# Side-chain changes in a minibinder against methylated-DNA--protein-cysteine methyltransferase

Target sequence: MHEALLLLKKIPKGKVTTYGILAGICKTSPRAVGRIMKTNPYPEDYPCYKIVTSSGKVGNYSGKGGIKRKVYLIRKDGVPVIAGVIDKRNFYRFIK

Starting binder, 63 residues: GPPIEYESEDYRIFLKTASEYYLEKVKNGLSYEDLRNILKAKGMDEEEIEALIEAVKRKLAAQ

In silico complex, binder last:
């Protein structure tokens, strides 16, 4: 199980993270993180929908249902999405 | 690999965090050859690996 997927479970309800934050923690690149998320075999257990860009743009989702499903899951978790963007106040940084 | 959605700022955050971490490892004896092997195993491509090594070298030279 990739370290990046295990870290997704640590993101509190109401929070998301970014490719850059997660890549830095895992000591790998954002591109590699993206590949790990795209190939995630257990999205119910490892919520890869919680990864957004550093600007907060939800972007595309390679999981079933595309971007509409990603936005739905983010909102269901209590994270506001306004015009496809999530405010930095909802970013989880895994520090402290 | 397949297209992924990240921004240049995602890359800058990663580079800062990872280069700080590996700087300490290099100061304590990690060779750049071993670092390349570690980064390959973590899924980084050659361009990304060389950029990270260059960032570590620049930080080391600034001390």

The target is methylated-DNA--protein-cysteine methyltransferase, a DNA repair protein. The site includes its helical stretches at Y19–C26 and P30–K38, the K27–S29 loop between them, and a second loop around T53–N60. The binder meets this surface with its N-terminal loop, helix 1, and the segment running from the end of helix 2 into helix 3.

All structures and outcomes here are predictions, with no affinity measurements behind them. Each mutant is compared with the parent sequence, meaning the best design so far.

## I13T

Binder I13, in helix 1, rests against target G20. What happens when it becomes a smaller, polar threonine?

Prediction: The change is tolerated in the model, and the parent sequence stays. T13 still touches G20, and binder D10 gains a backbone hydrogen bond to target S54. This contact apparently does not require the full isoleucine side chain.

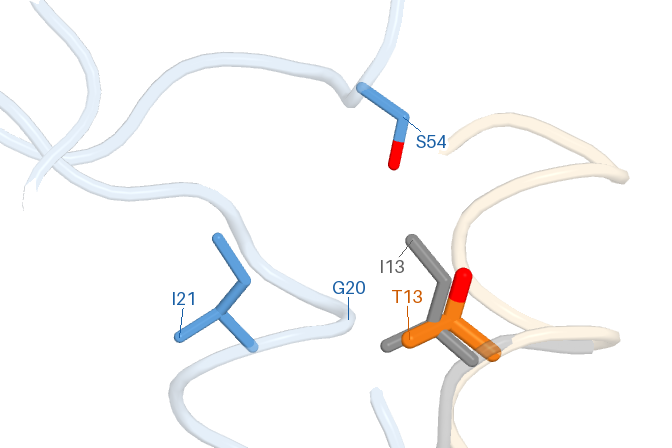
I13T beside target G20, I21 and S54, with the old side chain gray, the new one orange and target residues blue. Each close-up shows one of several predicted models, with close polar atoms joined by dashes; a bond that most other predictions lack is treated as absent in the text.

## G1D/F14Y

Binder G1 has no steady target contact, while F14 in helix 1 lies against target A23, T28, S29 and P30. Do an N-terminal acid and a ring hydroxyl matter?

Prediction: The pair is expected neither to help nor to hurt, and is not kept. D1 remains free, and Y14 keeps the same neighbors, probably because the ring survives. Binder Y22 gains a hydrogen bond to the target K27 backbone, while binder E48 loses its packing with target S29 and gains a salt bridge to R35.

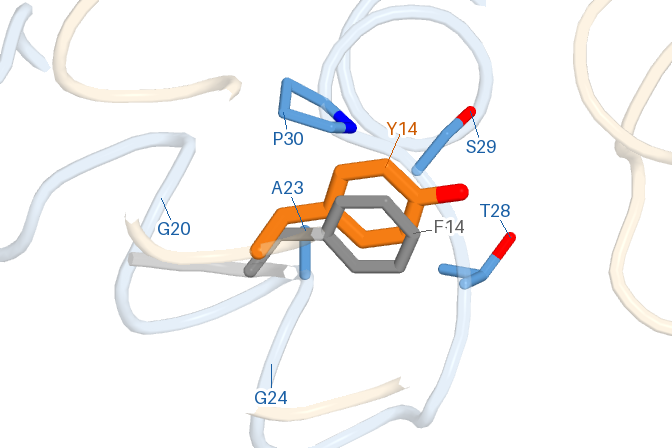
F14Y among target G20, A23, G24, T28, S29 and P30.

## E48Y

Binder E48, in helix 3, hydrogen-bonds to target S29 and lies against both S29 and R31. Can tyrosine take its place?

Prediction: This mutant is predicted to bind worse and is set aside. It cannot be placed reliably on the target. A carboxylate plausibly suits the serine hydroxyl and nearby arginine better than a bulky, neutral ring does.

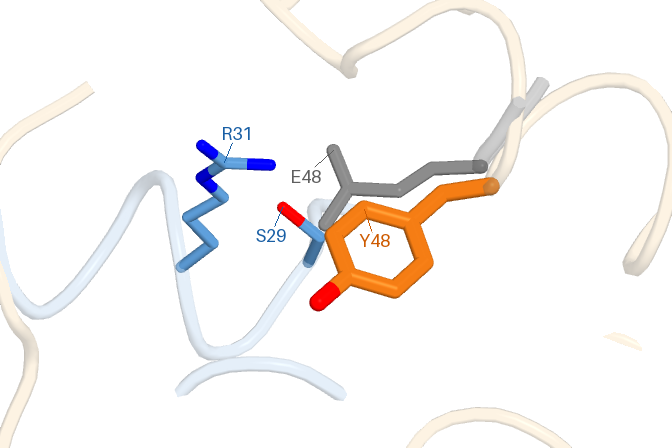
E48Y with target S29 and R31.

## P2L/E7W

In the binder's N-terminal loop, P2 touches target K38, and E7 hydrogen-bonds to target T53 and S55. How do leucine and tryptophan fare?

Prediction: The calculation has no clear preference, so the parent sequence stands. L2 only grazes target N60, and W7 settles against target Y19 and P30. Binder Y6 loses those two partners and R31, while binder Y11 gains contact with P30 and binder E47 forms a salt bridge with R31. Gains and losses may roughly cancel.

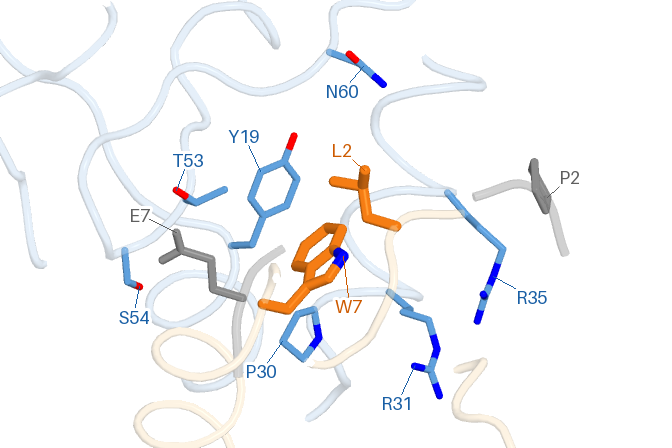
P2L/E7W with target Y19, P30, R31, R35, T53, S54 and N60.

## T17F

Binder T17, in helix 1, sits against target G24. What does a large aromatic side chain do here?

Prediction: The change is predicted to be tolerated, but is not carried forward. F17 finds no steady target contact, which suggests that the threonine contact contributes little.

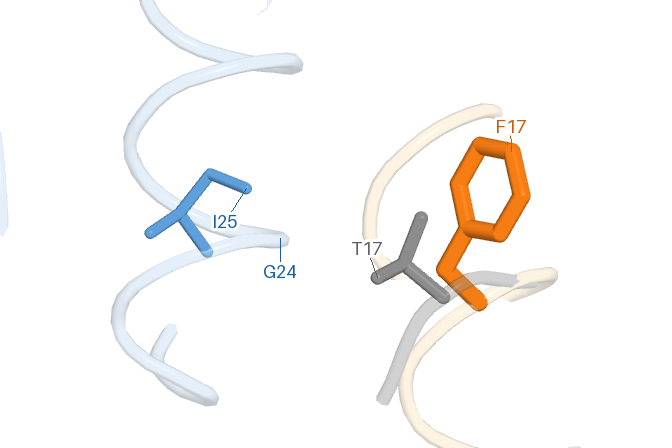
T17F near target G24 and I25.

## K42W

Binder K42 ends helix 2. It lies along target K27, hydrogen-bonds to the backbone of C26, and uses its own backbone to bond with T28. How does tryptophan compare?

Prediction: The calculation strongly disfavors it, and the parent sequence is retained. No dependable bound arrangement emerges. A rigid indole may be unable to follow the target loop as a slender, flexible lysine can.

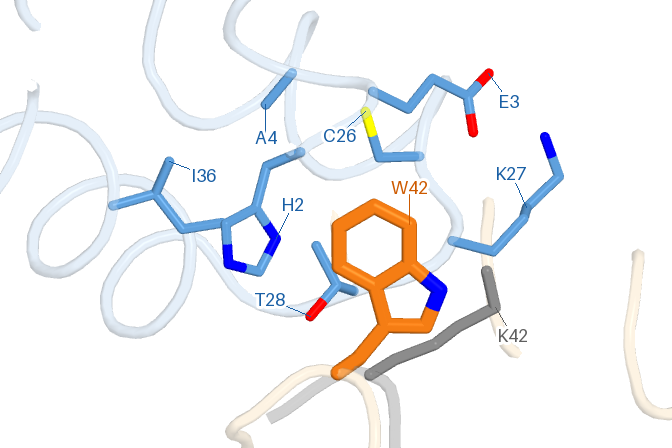
K42W with target residues including C26, K27, T28 and I36.

## M44L

Binder M44, in the loop between helices 2 and 3, contacts target T28. What follows from swapping it for a branched leucine?

Prediction: The modelled interface improves, and M44L enters the parent sequence. L44 still contacts T28. The backbone hydrogen bond from binder G43 moves from target R35 to R31, and binder K42 loses its bond to target C26. The less flexible leucine may seat this loop more favorably.

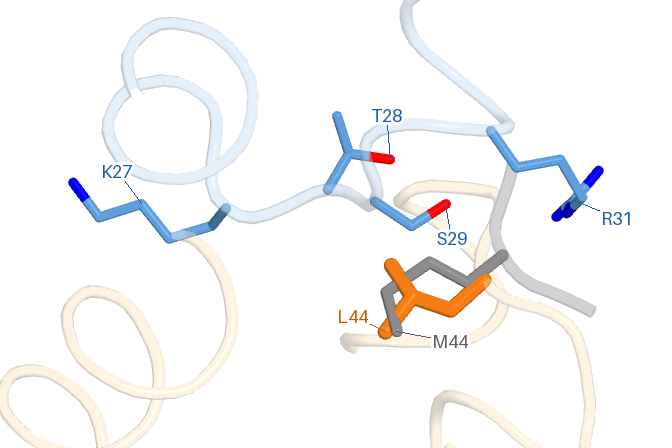
M44L beside target K27, T28, S29 and R31.

## I13Y/K42W

Binder I13 touches target G20, and binder K42 retains its contacts with target K27 and T28. What if both become aromatic, now that L44 is present?

Prediction: The mutant is predicted to bind far worse and is dropped. Its position on the target is uncertain. K42W could account for this, given its earlier result, so the effect of Y13 remains unknown.

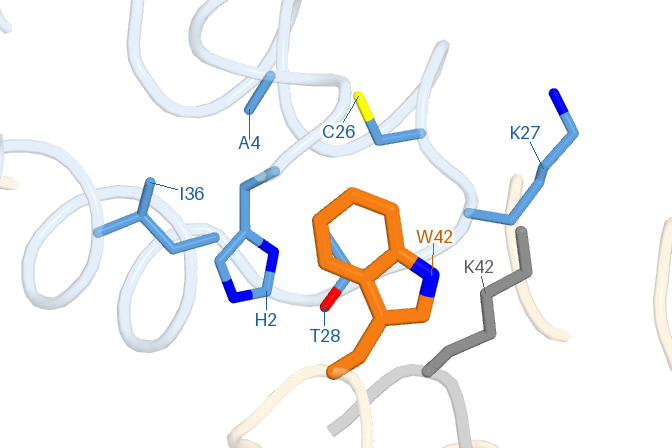
The K42W change of I13Y/K42W, with target residues including C26, K27 and T28.

## K42Q/L44F

Binder K42 meets target K27 and T28, and binder L44 also touches T28. What is the effect of a neutral glutamine paired with a larger phenylalanine?

Prediction: Together they are expected to hurt greatly, and neither is kept. The model settles on no trustworthy placement. Lost charge, added bulk or both could be responsible, and this pair cannot separate them.

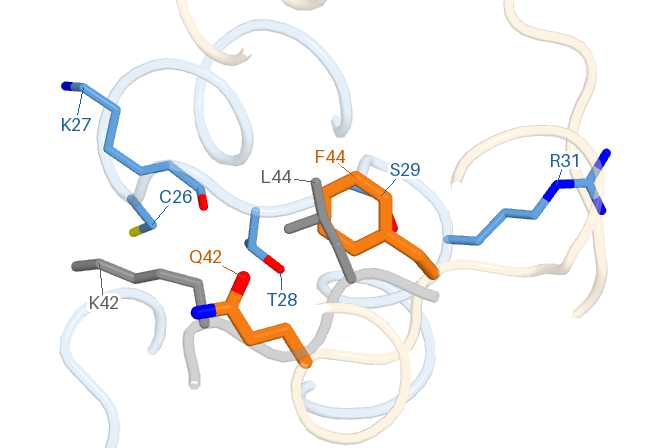
K42Q/L44F with target C26, K27, T28, S29 and R31.

## L44F

Binder L44 rests on target T28. How does phenylalanine fare when binder K42 is left intact?

Prediction: L44F alone is predicted to be severely damaging, so leucine stays. Again the complex cannot be modelled with confidence. Since methionine and leucine both fit, the ring is probably too broad for this spot. This change could explain the preceding result, leaving K42Q unresolved.

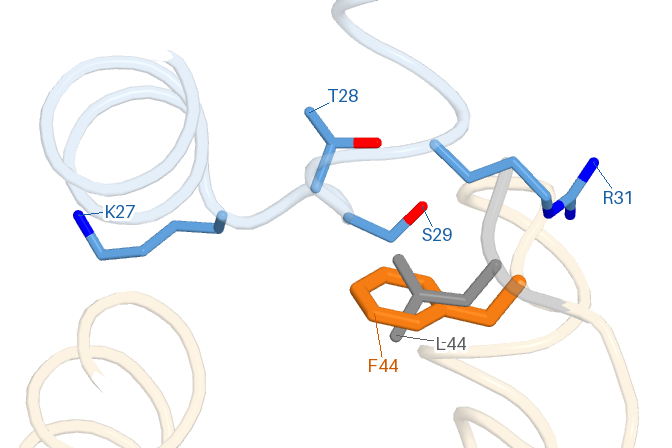
L44F beside target K27, T28, S29 and R31.

## I13V/T17I

Binder I13 and T17, a turn apart on helix 1, face target G20 and G24 respectively. What happens when the first shrinks and the second becomes nonpolar?

Prediction: The pair is favored by the calculation, and both changes join the parent sequence. V13 touches target I21 as well as G20, while I17 keeps the G24 contact. Glycines leave a shallow surface on a helix, which these branched aliphatic side chains may cover well. Neither change can be credited alone.

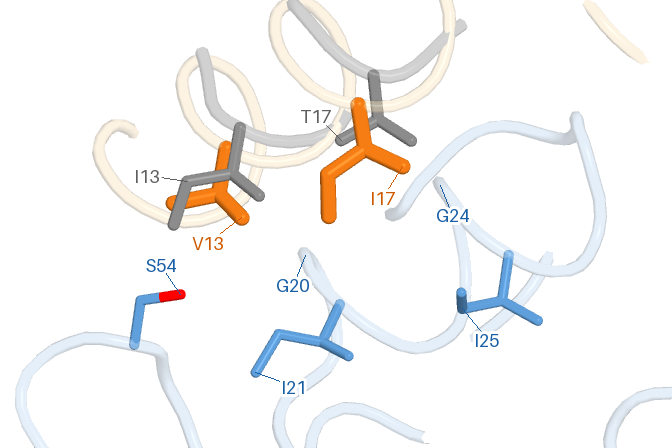
I13V/T17I with target G20, I21, G24, I25 and S54.

## Y6E

Binder Y6, in the N-terminal loop, nestles against target Y19, P30 and R31. Does glutamate suit this position near an arginine?

Prediction: The modelled interface deteriorates sharply, and Y6 is retained. E6 makes no lasting target contact. Hydrogen bonds from binder E7 to target T53 and from binder G43 to target R31 also disappear. The patch seems to need a ring's broad surface more than a complementary charge.

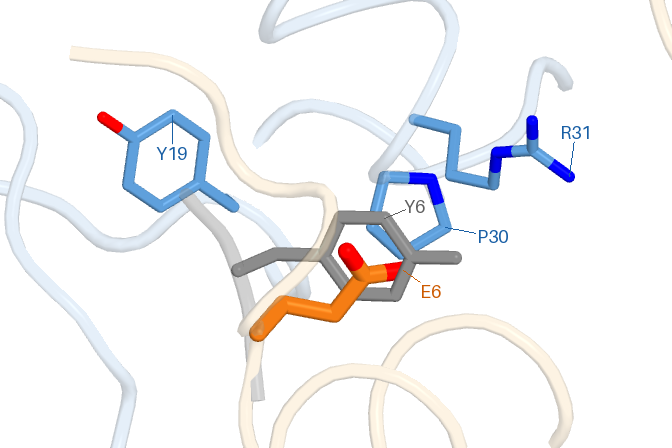
Y6E with target Y19, P30 and R31.

## Y11V

Binder Y11, in helix 1, only brushes target P30. Does a smaller valine make a difference?

Prediction: The change is predicted to be advantageous and becomes part of the parent sequence. V11 also makes only glancing contact with P30, while binder F14 now reaches target G20. Removing bulk may let F14 settle, although position 11's own contacts do not explain the gain.

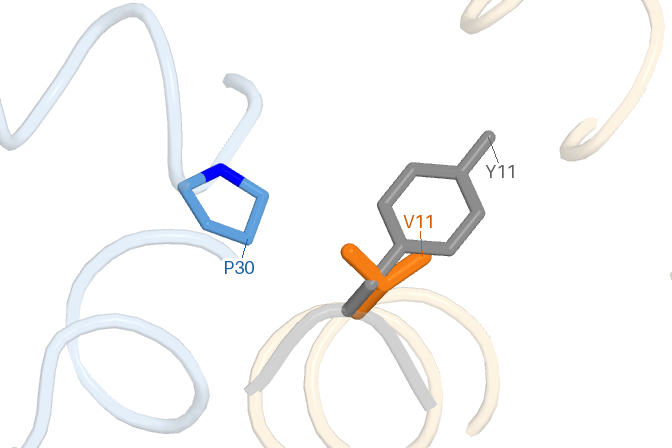
Y11V near target P30.

## I4P/F14Q

Binder I4, in the N-terminal loop, touches target G34, and binder F14 spans target G20, A23, T28, S29 and P30. What do proline and glutamine do in their places?

Prediction: The mutant is heavily disfavored by the calculation and is discarded. The binder shifts, with P4 just skimming target N60 and Q14 keeping only G20 and P30. Binder E7 loses its hold on target T53 and the S55 backbone. New contacts from binder V11 to target P30 and R31, and from binder Y22 to the target K27 backbone, do not compensate. Loss of the ring is a plausible cause, though it is not isolated here.

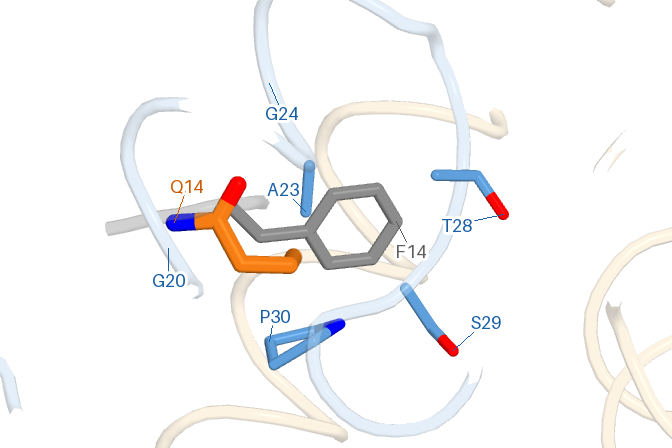
F14Q among target G20, A23, G24, T28, S29 and P30.

## I4P/V13I

Binder I4 contacts target G34, and binder V13 contacts target G20 and I21. What if proline at 4 accompanies a return to isoleucine at 13?

Prediction: Predicted binding is about the same, and the parent sequence stands. P4 has no steady partner, I13 touches both G20 and I21, and binder E5 loses its packing with target N60. Tolerance of P4 here points to F14Q as the likelier cause of the preceding loss. Position 13 appears to accept either aliphatic residue.

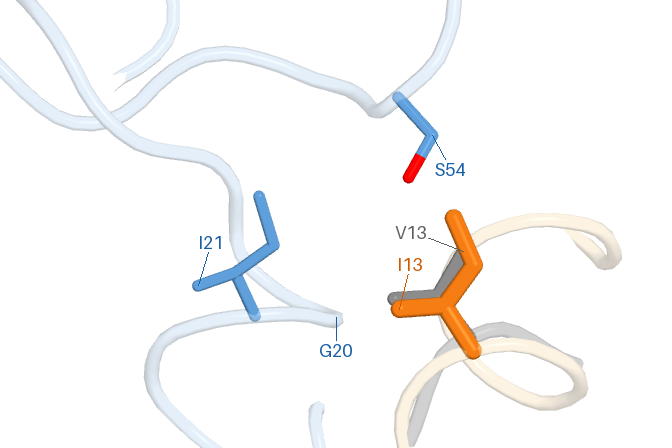
V13I beside target G20, I21 and S54.

## K42S

Binder K42 lies along target K27 and bonds to T28 through its own backbone. Can a small, polar serine fill that role?

Prediction: Serine is expected to hurt badly, so lysine stays. The mutant has no reliably modelled binding position. With both serine and tryptophan disfavored, excess bulk cannot be the whole explanation. Lysine's reach, flexibility or charge probably matters.

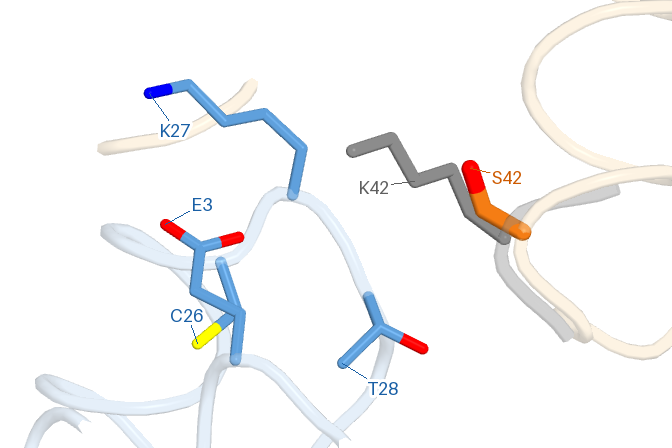
K42S laid onto the pose of the parent sequence, with target E3, C26, K27 and T28.

## The final design and what the target wants

The best design overall carries Y11V/I13V/T17I/M44L. It is predicted to bind far better than the starting binder, and its interface is modelled with confidence.

Final sequence: GPPIEYESEDVRVFLKIASEYYLEKVKNGLSYEDLRNILKAKGLDEEEIEALIEAVKRKLAAQ

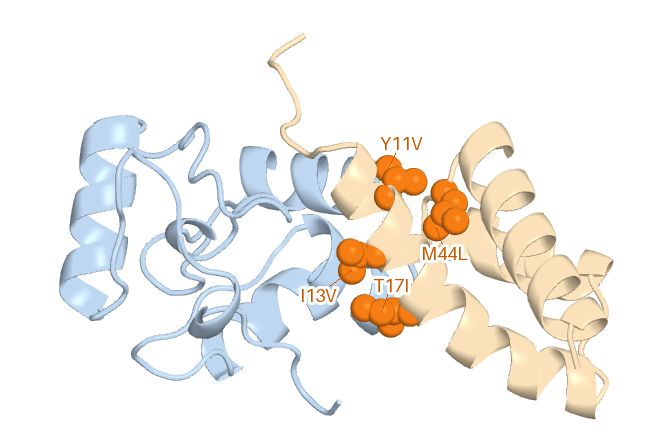
The whole final complex, with the target pale blue, the binder pale orange and side chains that differ from the start as orange spheres.

The predictions favor aromatic rings around target P30: tyrosine at binder position 6, and phenylalanine or perhaps tyrosine at 14. Along helix 1, they favor a small valine at 11, with valine or isoleucine at 13 and isoleucine at 17 covering target G20, I21 and G24. At the target's K27–S29 loop, they favor lysine at binder position 42 and leucine at 44.

Acidic binder residues complete the modelled interface. D45 and E48 form salt bridges with target R31, E7 bonds to target T53 and S55, and D10 bonds to the backbone of target Y19, G20 and S54. Of these, only E48 is supported by a single change, since D10 and D45 are untested and E7 is replaceable in one double mutant.

The predictions argue against an aromatic ring at binder position 44 or 48, tryptophan or serine at 42, glutamate at 6 and, most likely, loss of the ring at 14.